Scientist: The target is a Sel1 repeat protein from an unclassified Sphingomonas: MGIGLEGARFLQESRAEEAQRDTGAAWFELGICYSSGTGGTVIDLVEAHKWFNLAAMSGLEDAQHWRAEIACDMTPRQIADAQKAARAFLRTEVHAH

The starting binder is a nanobody, numbered sequentially: QVQLVESGGGLVQAGGSLRLSCAASGSISSILFAGWYRQAPGKQREVVATSFPGEPPDYADSVKGRFTISRDNDKNTVDLQMNNLKPEDTADYYCRALIKLDSGKAFLYWGQGTQVTVSS

The predicted pose of the binder on its target:
Amino acid sequence: MGIGLEGARFLQESRAEEAQRDTGAAWFELGICYSSGTGGTVIDLVEAHKWFNLAAMSGLEDAQHWRAEIACDMTPRQIADAQKAARAFLRTEVHAH
Amino acid sequence: QVQLVESGGGLVQAGGSLRLSCAASGSISSILFAGWYRQAPGKQREVVATSFPGEPPDYADSVKGRFTISRDNDKNTVDLQMNNLKPEDTADYYCRALIKLDSGKAFLYWGQGTQVTVSS
């Protein structure tokens, strides 16, 4: 007997999930990169805050924490710009990745 | 496995109405962000309407007052009511949504699209 229907379903589901990008996690990683300058980026707290806003919207509690941490080093204008950019990203982003 | 499936497209005369529906299927917890986008032949895909939870919808200037986005959280659907249609509204219409799964993870999905043709 082969792997059966349950086994075939598991392999299909595993392959599909591996192909899909976890959007919240990807946004969180971008926030980390811009907040710390890792991954070949220059530190940019406005960009970091923008990506943490998006990750927090997806339900990541760690993103809420890091957003608050970096806000201590930001002006209210910078925070407002980051919030506007996060919302604009979802409203105007039309490229598939 | 989650899918977004659009329906309700078709051929309509100018001045007419259509209602597009986007159904999210699968084991989902909630729809966090949703929007309708369109792409006319030879043009870039553009935003039509967006819906953030707990906020009023936002619309492209070209459709304000004619189109209405709405949600039904019990059915996991996002609809676009299109009134007073114009030939310029002819396009493929796509649903997009940020969906939270039962696992707590979130993914951004595109639907396959539905064709709307408005004849003069």
């Amino acid at each position: 007997m082969g792997i059966g229907l349950e086994g075939a379903r598991f392999l299909q589901e595993s392959r599909a999930e591996e192909a899909q990008r976890d959007t919240g996690a990807a946004w969180f990683e971008l926030g980390i990169c811009y907040s710390s300058g890792t991954g070949g980026t220059v530190i940019d707290l406005v960009e970091a805050h923008k990506w943490f806003n998006l990750a927090a919207m997806s339900g990541l509690e760690d993103a809420q924490h890091w957003r608050a941490e970096i806000a201590c080093d930001m002006t209210p204008r910078q925070i407002a710009d980051a919030q506007k950019a996060a919302r604009a990203f979802l409203r105007t982003e039309v490229h598939a990745h | 496995q989650v899918q977004l499936v659009e329906s309700g497209g078709g051929l309509v005369q100018a001045g007419g109405s259509l209602r597009l529906s986007c159904a999210a299927s699968g084991s989902i917890s909630s729809i966090l962000f949703a929007g309708w986008y369109r792409q006319a032949p030879g043009k870039q895909r553009e935003v039509v309407a967006t819906s953030f939870p707990g906020e009023p919808p936002d619309y492209a200037d070209s459709v304000k007052g004619r189109f209405t986005i709405s949600r039904d959280n019990d059915k996991n659907t996002v609809d676009l009511q299109m009134n007073n249609l114009k030939p310029e509204d002819t396009a493929d219409y796509y649903c997009r949504a940020l969906i939270k799964l039962d696992s707590g993870k979130a993914f951004l999905y595109w639907g396959q699209g539905t064709q709307v043709t408005v004849s003069s």

Colleague: All structures and binding outcomes here are computed predictions, not laboratory measurements.

Scientist: The binder's Arg96, in CDR3, hydrogen-bonds to the backbone of target Glu93. Is p.Arg96Tyr likely to make it stickier?

Colleague: No, it is predicted to be less sticky, with no reliable pose. A rigid, neutral ring may be a poor substitute for a flexible, charged donor.

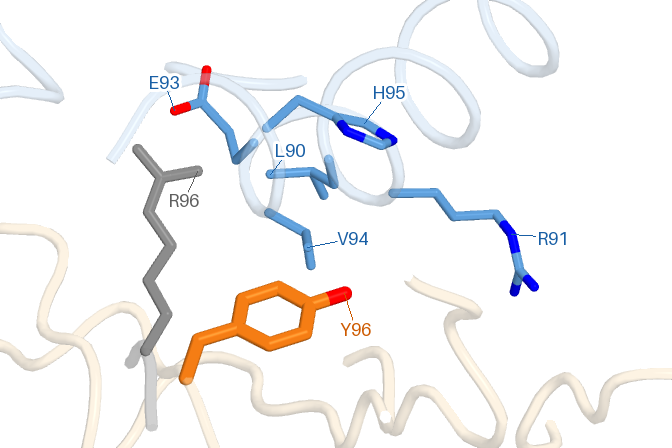
The p.Arg96Tyr site, with the old side chain gray, the new one orange, and target residues including Leu90 and Glu93 blue. Dashes in these pictures mark polar contacts in a single prediction; the discussion ignores those that don't recur across predictions.

Scientist: Binder Glu55 forms a salt bridge with target Arg87, and binder Leu98 rests against target Trp27 and Met57. Is p.Glu55Arg/p.Leu98Asp stronger or weaker than the start?

Colleague: Far weaker in the prediction, and its placement is uncertain. Charge repulsion and a carboxylate on a greasy patch could each hurt.

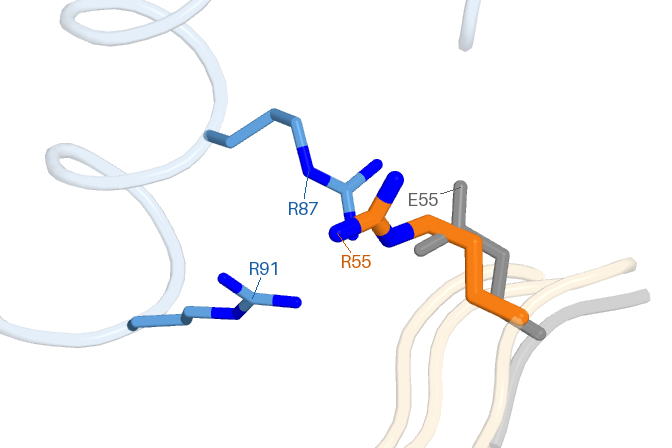
Mutation p.Glu55Arg, overlaid on the earlier pose, near target Arg87 and Arg91.

Scientist: Binder Phe33 touches target Leu90, while binder Phe107 lies along target Gln20, Arg21 and Asp22. Is p.Phe33Tyr/p.Phe107Tyr bad news?

Colleague: Yes, predicted binding suffers, so the starting design stays. Without a dependable pose or separate mutants, neither added hydroxyl can take the blame.

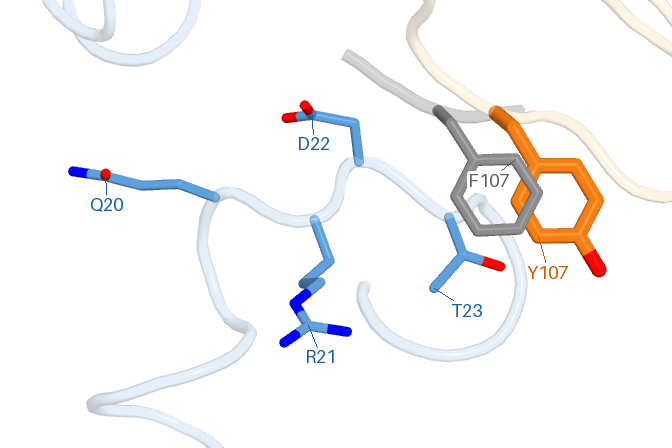
Mutation p.Phe107Tyr beside target Gln20 through Thr23.

Scientist: Lys105, in the binder's CDR3, leans on target Asp22. Does p.Lys105Arg make the binder stickier?

Colleague: Yes, predicted stickier, making it the best design so far. Arg105 forms a salt bridge with target Asp22, hydrogen-bonds to the Ser58 backbone and touches Gly59 and Leu60. Its broad guanidinium group probably reaches several partners at once. Other contacts shift too: binder Ala106 switches its backbone hydrogen bond from target Thr23 to Ser58.

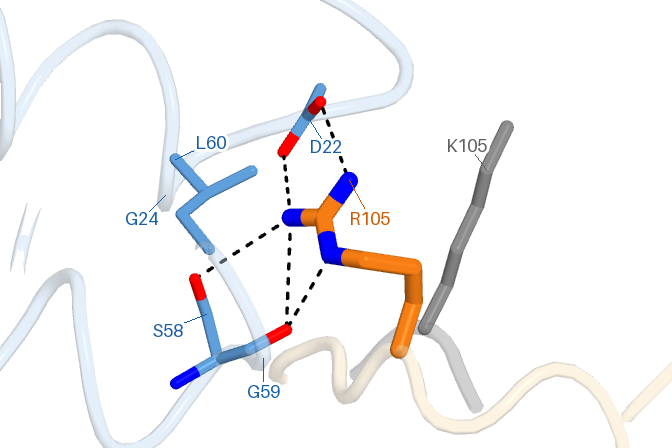
Mutation p.Lys105Arg near target Asp22 and Ser58, with the old binder overlaid on the new pose.

Scientist: With Arg105 kept, binder Phe52 in CDR2 covers target Arg87, Leu90 and Arg91, and binder Arg96 still bonds to target Glu93. Is p.Phe52Thr/p.Arg96Gln stronger or weaker?

Colleague: Much weaker, as modelled, with no trustworthy pose. Losing the ring, the charge or both could be responsible.

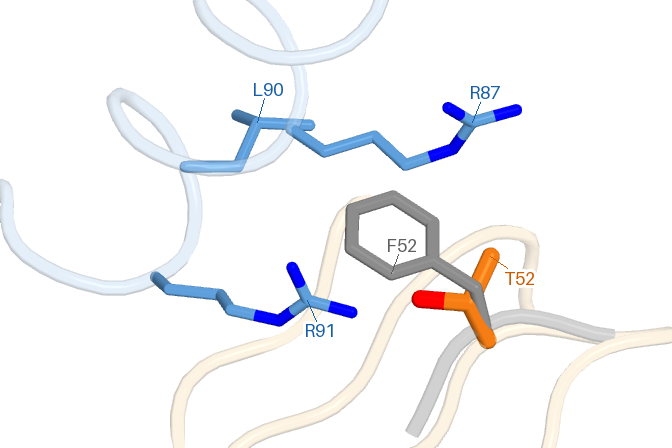
Mutation p.Phe52Thr, overlaid on the earlier pose, near target Arg87, Leu90 and Arg91.

Scientist: Is it bad news to replace only that ring on the target helix, with p.Phe52Met?

Colleague: Yes, computed binding drops sharply, and the pose is unresolved. Methionine is also hydrophobic, so the ring's flat shape probably matters.

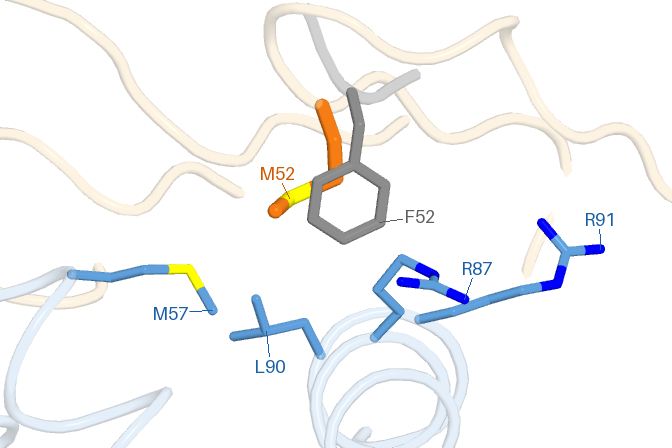
Mutation p.Phe52Met among target Met57, Arg87, Leu90 and Arg91.

Scientist: Binder Arg105 links target Asp22 and Ser58, and binder Phe107 touches target Arg21 and Asp22. Is p.Arg105Lys/p.Phe107Arg likely to be stickier?

Colleague: No, it is expected to be far less sticky, and cannot be placed reliably. It undoes the earlier gain, and the new arginine may also repel target Arg21.

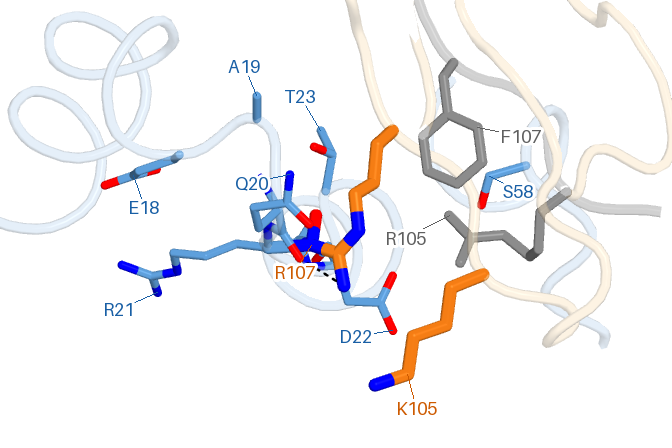
Mutations p.Arg105Lys/p.Phe107Arg near target Arg21, Asp22 and Ser58.

Scientist: Binder Leu98 now only grazes target Met57. Is p.Leu98Phe stronger or weaker than the best design so far?

Colleague: Neither; predicted binding is about equal, so leucine stays. The ring reaches target Trp27, Met57, Ser58 and Leu90, but binder Thr50 and Phe52 lose contacts with target Arg91, perhaps cancelling the benefit.

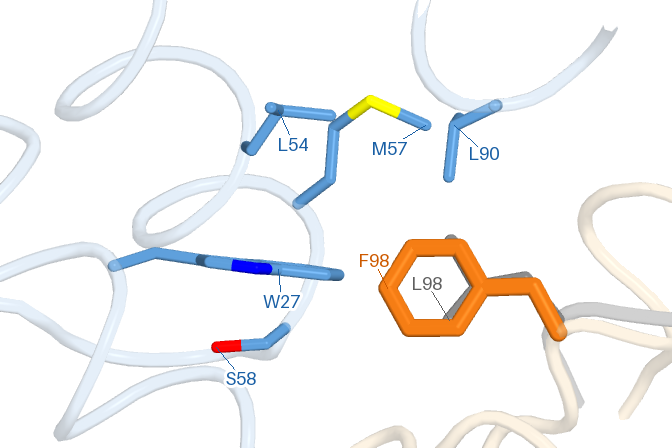
Mutation p.Leu98Phe among target Trp27, Met57, Ser58 and Leu90.

Scientist: Leu32, in the binder's CDR1, also just brushes target Met57. Is p.Leu32Lys bad news?

Colleague: Yes, modelled binding suffers. Lysine makes the same faint contact, so the contacts don't explain the loss.

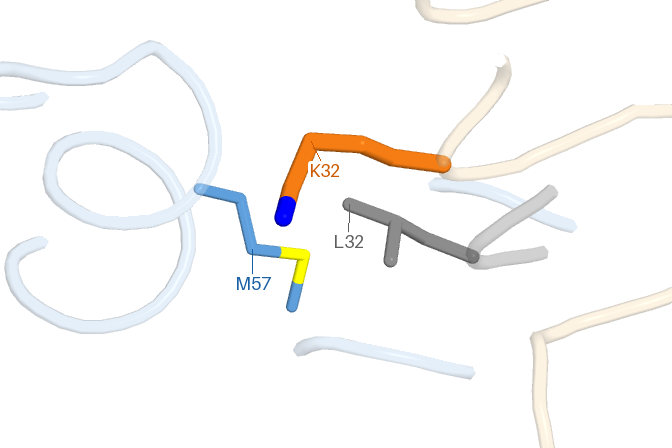
Mutation p.Leu32Lys beside target Met57.

Scientist: Binder Arg96 lies against target Glu93 and bonds to its backbone. Would p.Arg96Lys be stickier?

Colleague: Yes, according to the prediction, and it is carried forward. Lys96 hydrogen-bonds to the backbones of both target Leu90 and Glu93, although binder Thr50 loses its bond to target Arg91. The compact ammonium group may fit the carbonyls at this helix end better than arginine or tyrosine can.

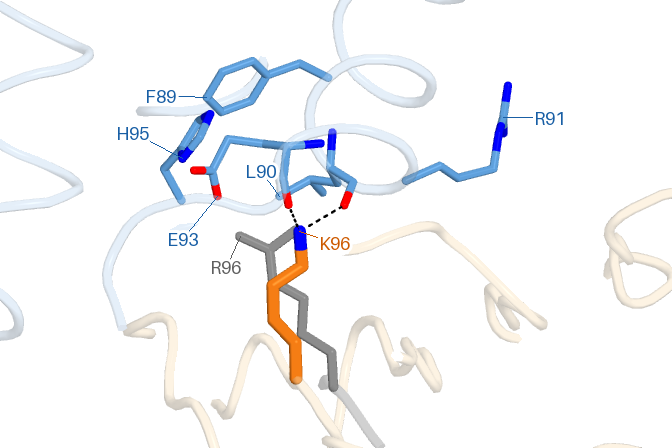
Mutation p.Arg96Lys near target Leu90, Arg91 and Glu93.

Scientist: In that design, binder Asp58 scarcely reaches target Arg91, and binder Leu108 sits on target Trp27. Is p.Asp58Glu/p.Leu108Ile stronger or weaker?

Colleague: Stronger, as computed, and now the best design so far. The longer Glu58 lies against target Arg91 and forms a salt bridge with it, while Ile108 keeps the tryptophan contact. The bridge is a plausible cause, but neither mutation appears alone.

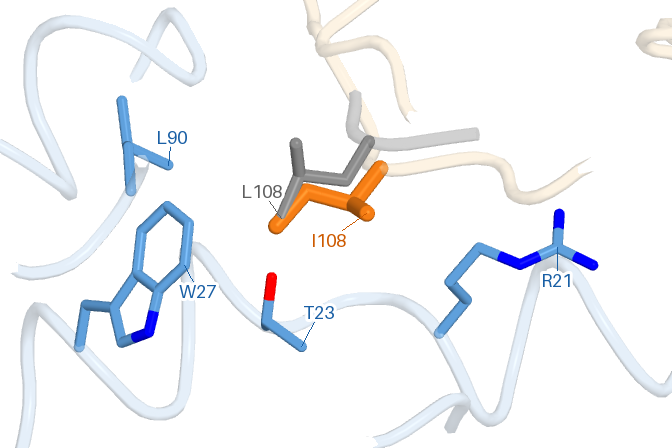
Mutation p.Leu108Ile near target Thr23 and Trp27.

Scientist: With both kept, binder Phe107 rests on target Asp22. Is p.Phe107Asn bad news?

Colleague: Yes, predicted binding falls. Asparagine hydrogen-bonds to target Thr23, which apparently doesn't make up for losing a broad ring against the loop.

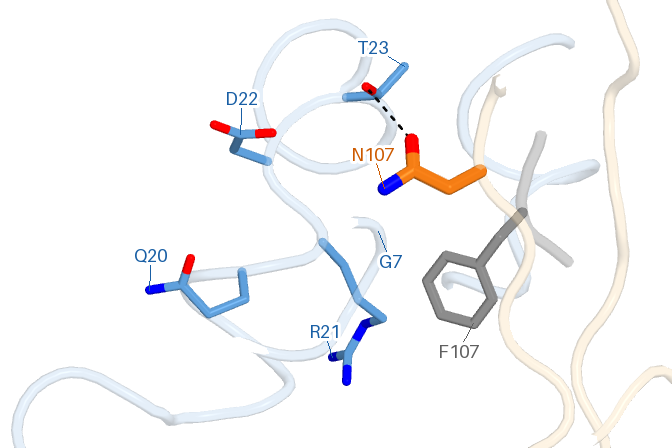
Mutation p.Phe107Asn beside target Arg21, Asp22 and Thr23.

Scientist: Lys100, in the binder's CDR3, has no consistent target partner. Is p.Lys100Arg likely to add stickiness?

Colleague: No, expected binding is essentially unchanged, so lysine stays. Arginine hydrogen-bonds to the backbone of target Met57, but pinning down a mobile side chain may cost as much as that returns.

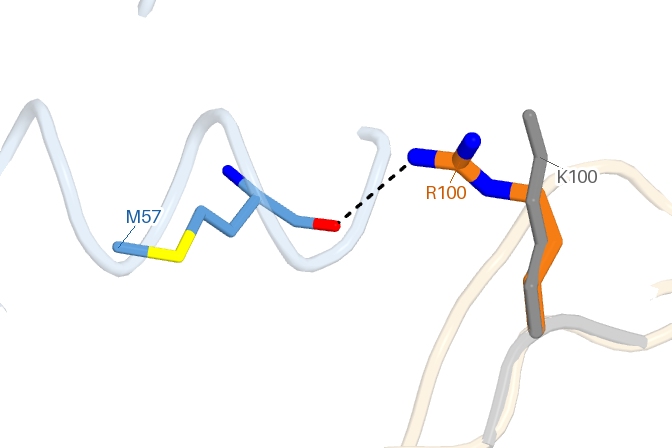
Mutation p.Lys100Arg beside target Met57.

Scientist: Binder Phe52 currently lies over target Arg87 and Leu90. Does p.Phe52Tyr give a stronger or a weaker binder?

Colleague: A weaker one, by prediction. Tyrosine touches target Met57 and Arg87 but leaves Leu90. Accommodating the hydroxyl may shift the ring off that hydrophobic partner.

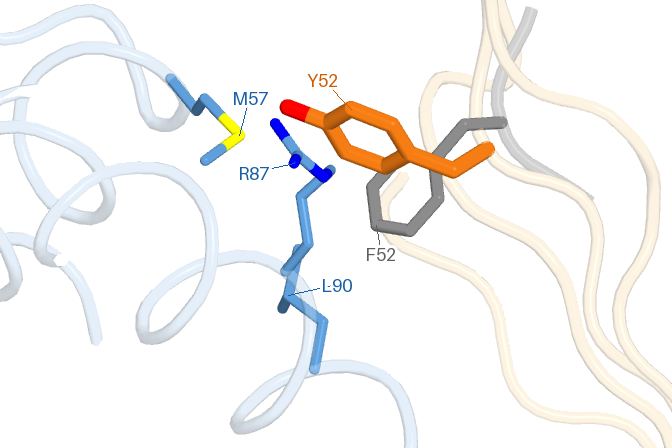
Mutation p.Phe52Tyr among target Met57, Arg87 and Leu90.

Scientist: And is p.Phe52Glu, facing the same target Arg87 and Leu90, bad news?

Colleague: Yes, modelled binding suffers badly. Glutamate makes a salt bridge with target Arg87 but loses Leu90, suggesting that charge pairing cannot replace nonpolar packing here.

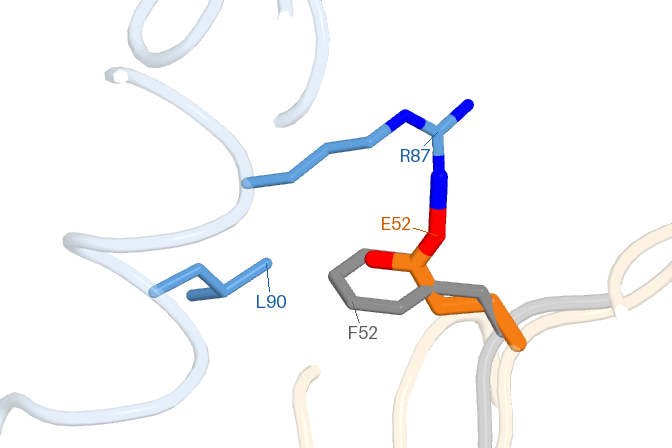
Mutation p.Phe52Glu near target Arg87 and Leu90.

Scientist: Would p.Phe52Gln, swapping that ring for a neutral amide, be stickier than the best design so far?

Colleague: No, it is predicted to be far less sticky. Glutamine touches target Arg87 and bonds to its backbone, yet also misses Leu90. The common problem seems to be the loss of phenylalanine's fit.

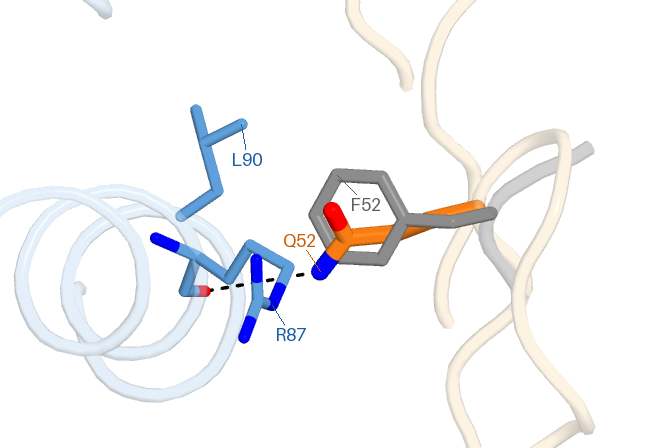
Mutation p.Phe52Gln near target Arg87 and Leu90.

Scientist: Thr50, in the binder's CDR2, touches target Arg91 and again hydrogen-bonds to it. Is the p.Thr50Trp mutant stronger or weaker?

Colleague: Far weaker, as computed, with no credible pose. Tryptophan removes the hydroxyl and probably crowds the site.

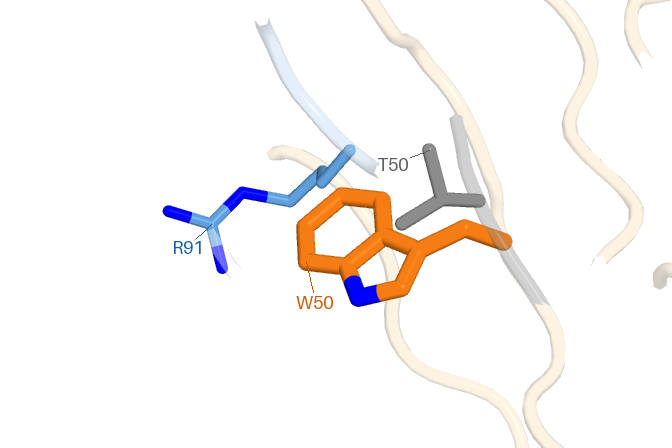
Mutation p.Thr50Trp beside target Arg91.

Scientist: Which design is best overall?

Colleague: The p.Asp58Glu/p.Arg96Lys/p.Lys105Arg/p.Leu108Ile mutant, which has a confidently modelled interface and is predicted to bind far better than the start: QVQLVESGGGLVQAGGSLRLSCAASGSISSILFAGWYRQAPGKQREVVATSFPGEPPEYADSVKGRFTISRDNDKNTVDLQMNNLKPEDTADYYCKALIKLDSGRAFIYWGQGTQVTVSS

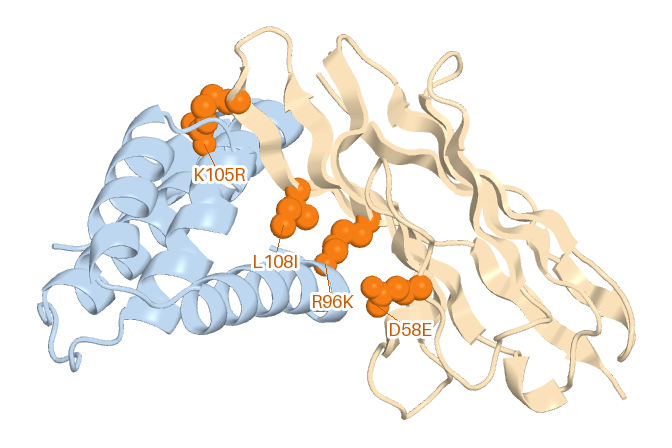
The final complex, with the target pale blue, the binder pale orange and side chains that differ from the start as orange spheres.

Scientist: So what does this target want from a binder?

Colleague: Along the target helix bearing Arg87, Leu90 and Arg91, the predictions favor nonpolar rings flanked by acids. Binder Phe33 and Phe52 cover the leucine, Glu55 and Glu58 pair with the arginines, and a small Thr50 fits alongside. The case for Phe52 is clearest, since positions 33, 55 and 58 change only in double mutants. At the helix end, binder Lys96 and the unchanged Tyr37 donate hydrogen bonds to the target backbone.

Elsewhere in the binder's CDR3, they favor Arg105 spanning target Asp22 and Ser58, and Phe107 against target Asp22, with a branched hydrophobic residue at binder position 108 retained on target Trp27.

They argue against methionine, tyrosine or polar residues at binder position 52, tryptophan at 50, tyrosine at 96, lysine at 32 and asparagine at 107. Extra contacts alone, as at 98 and 100, need not improve predicted binding.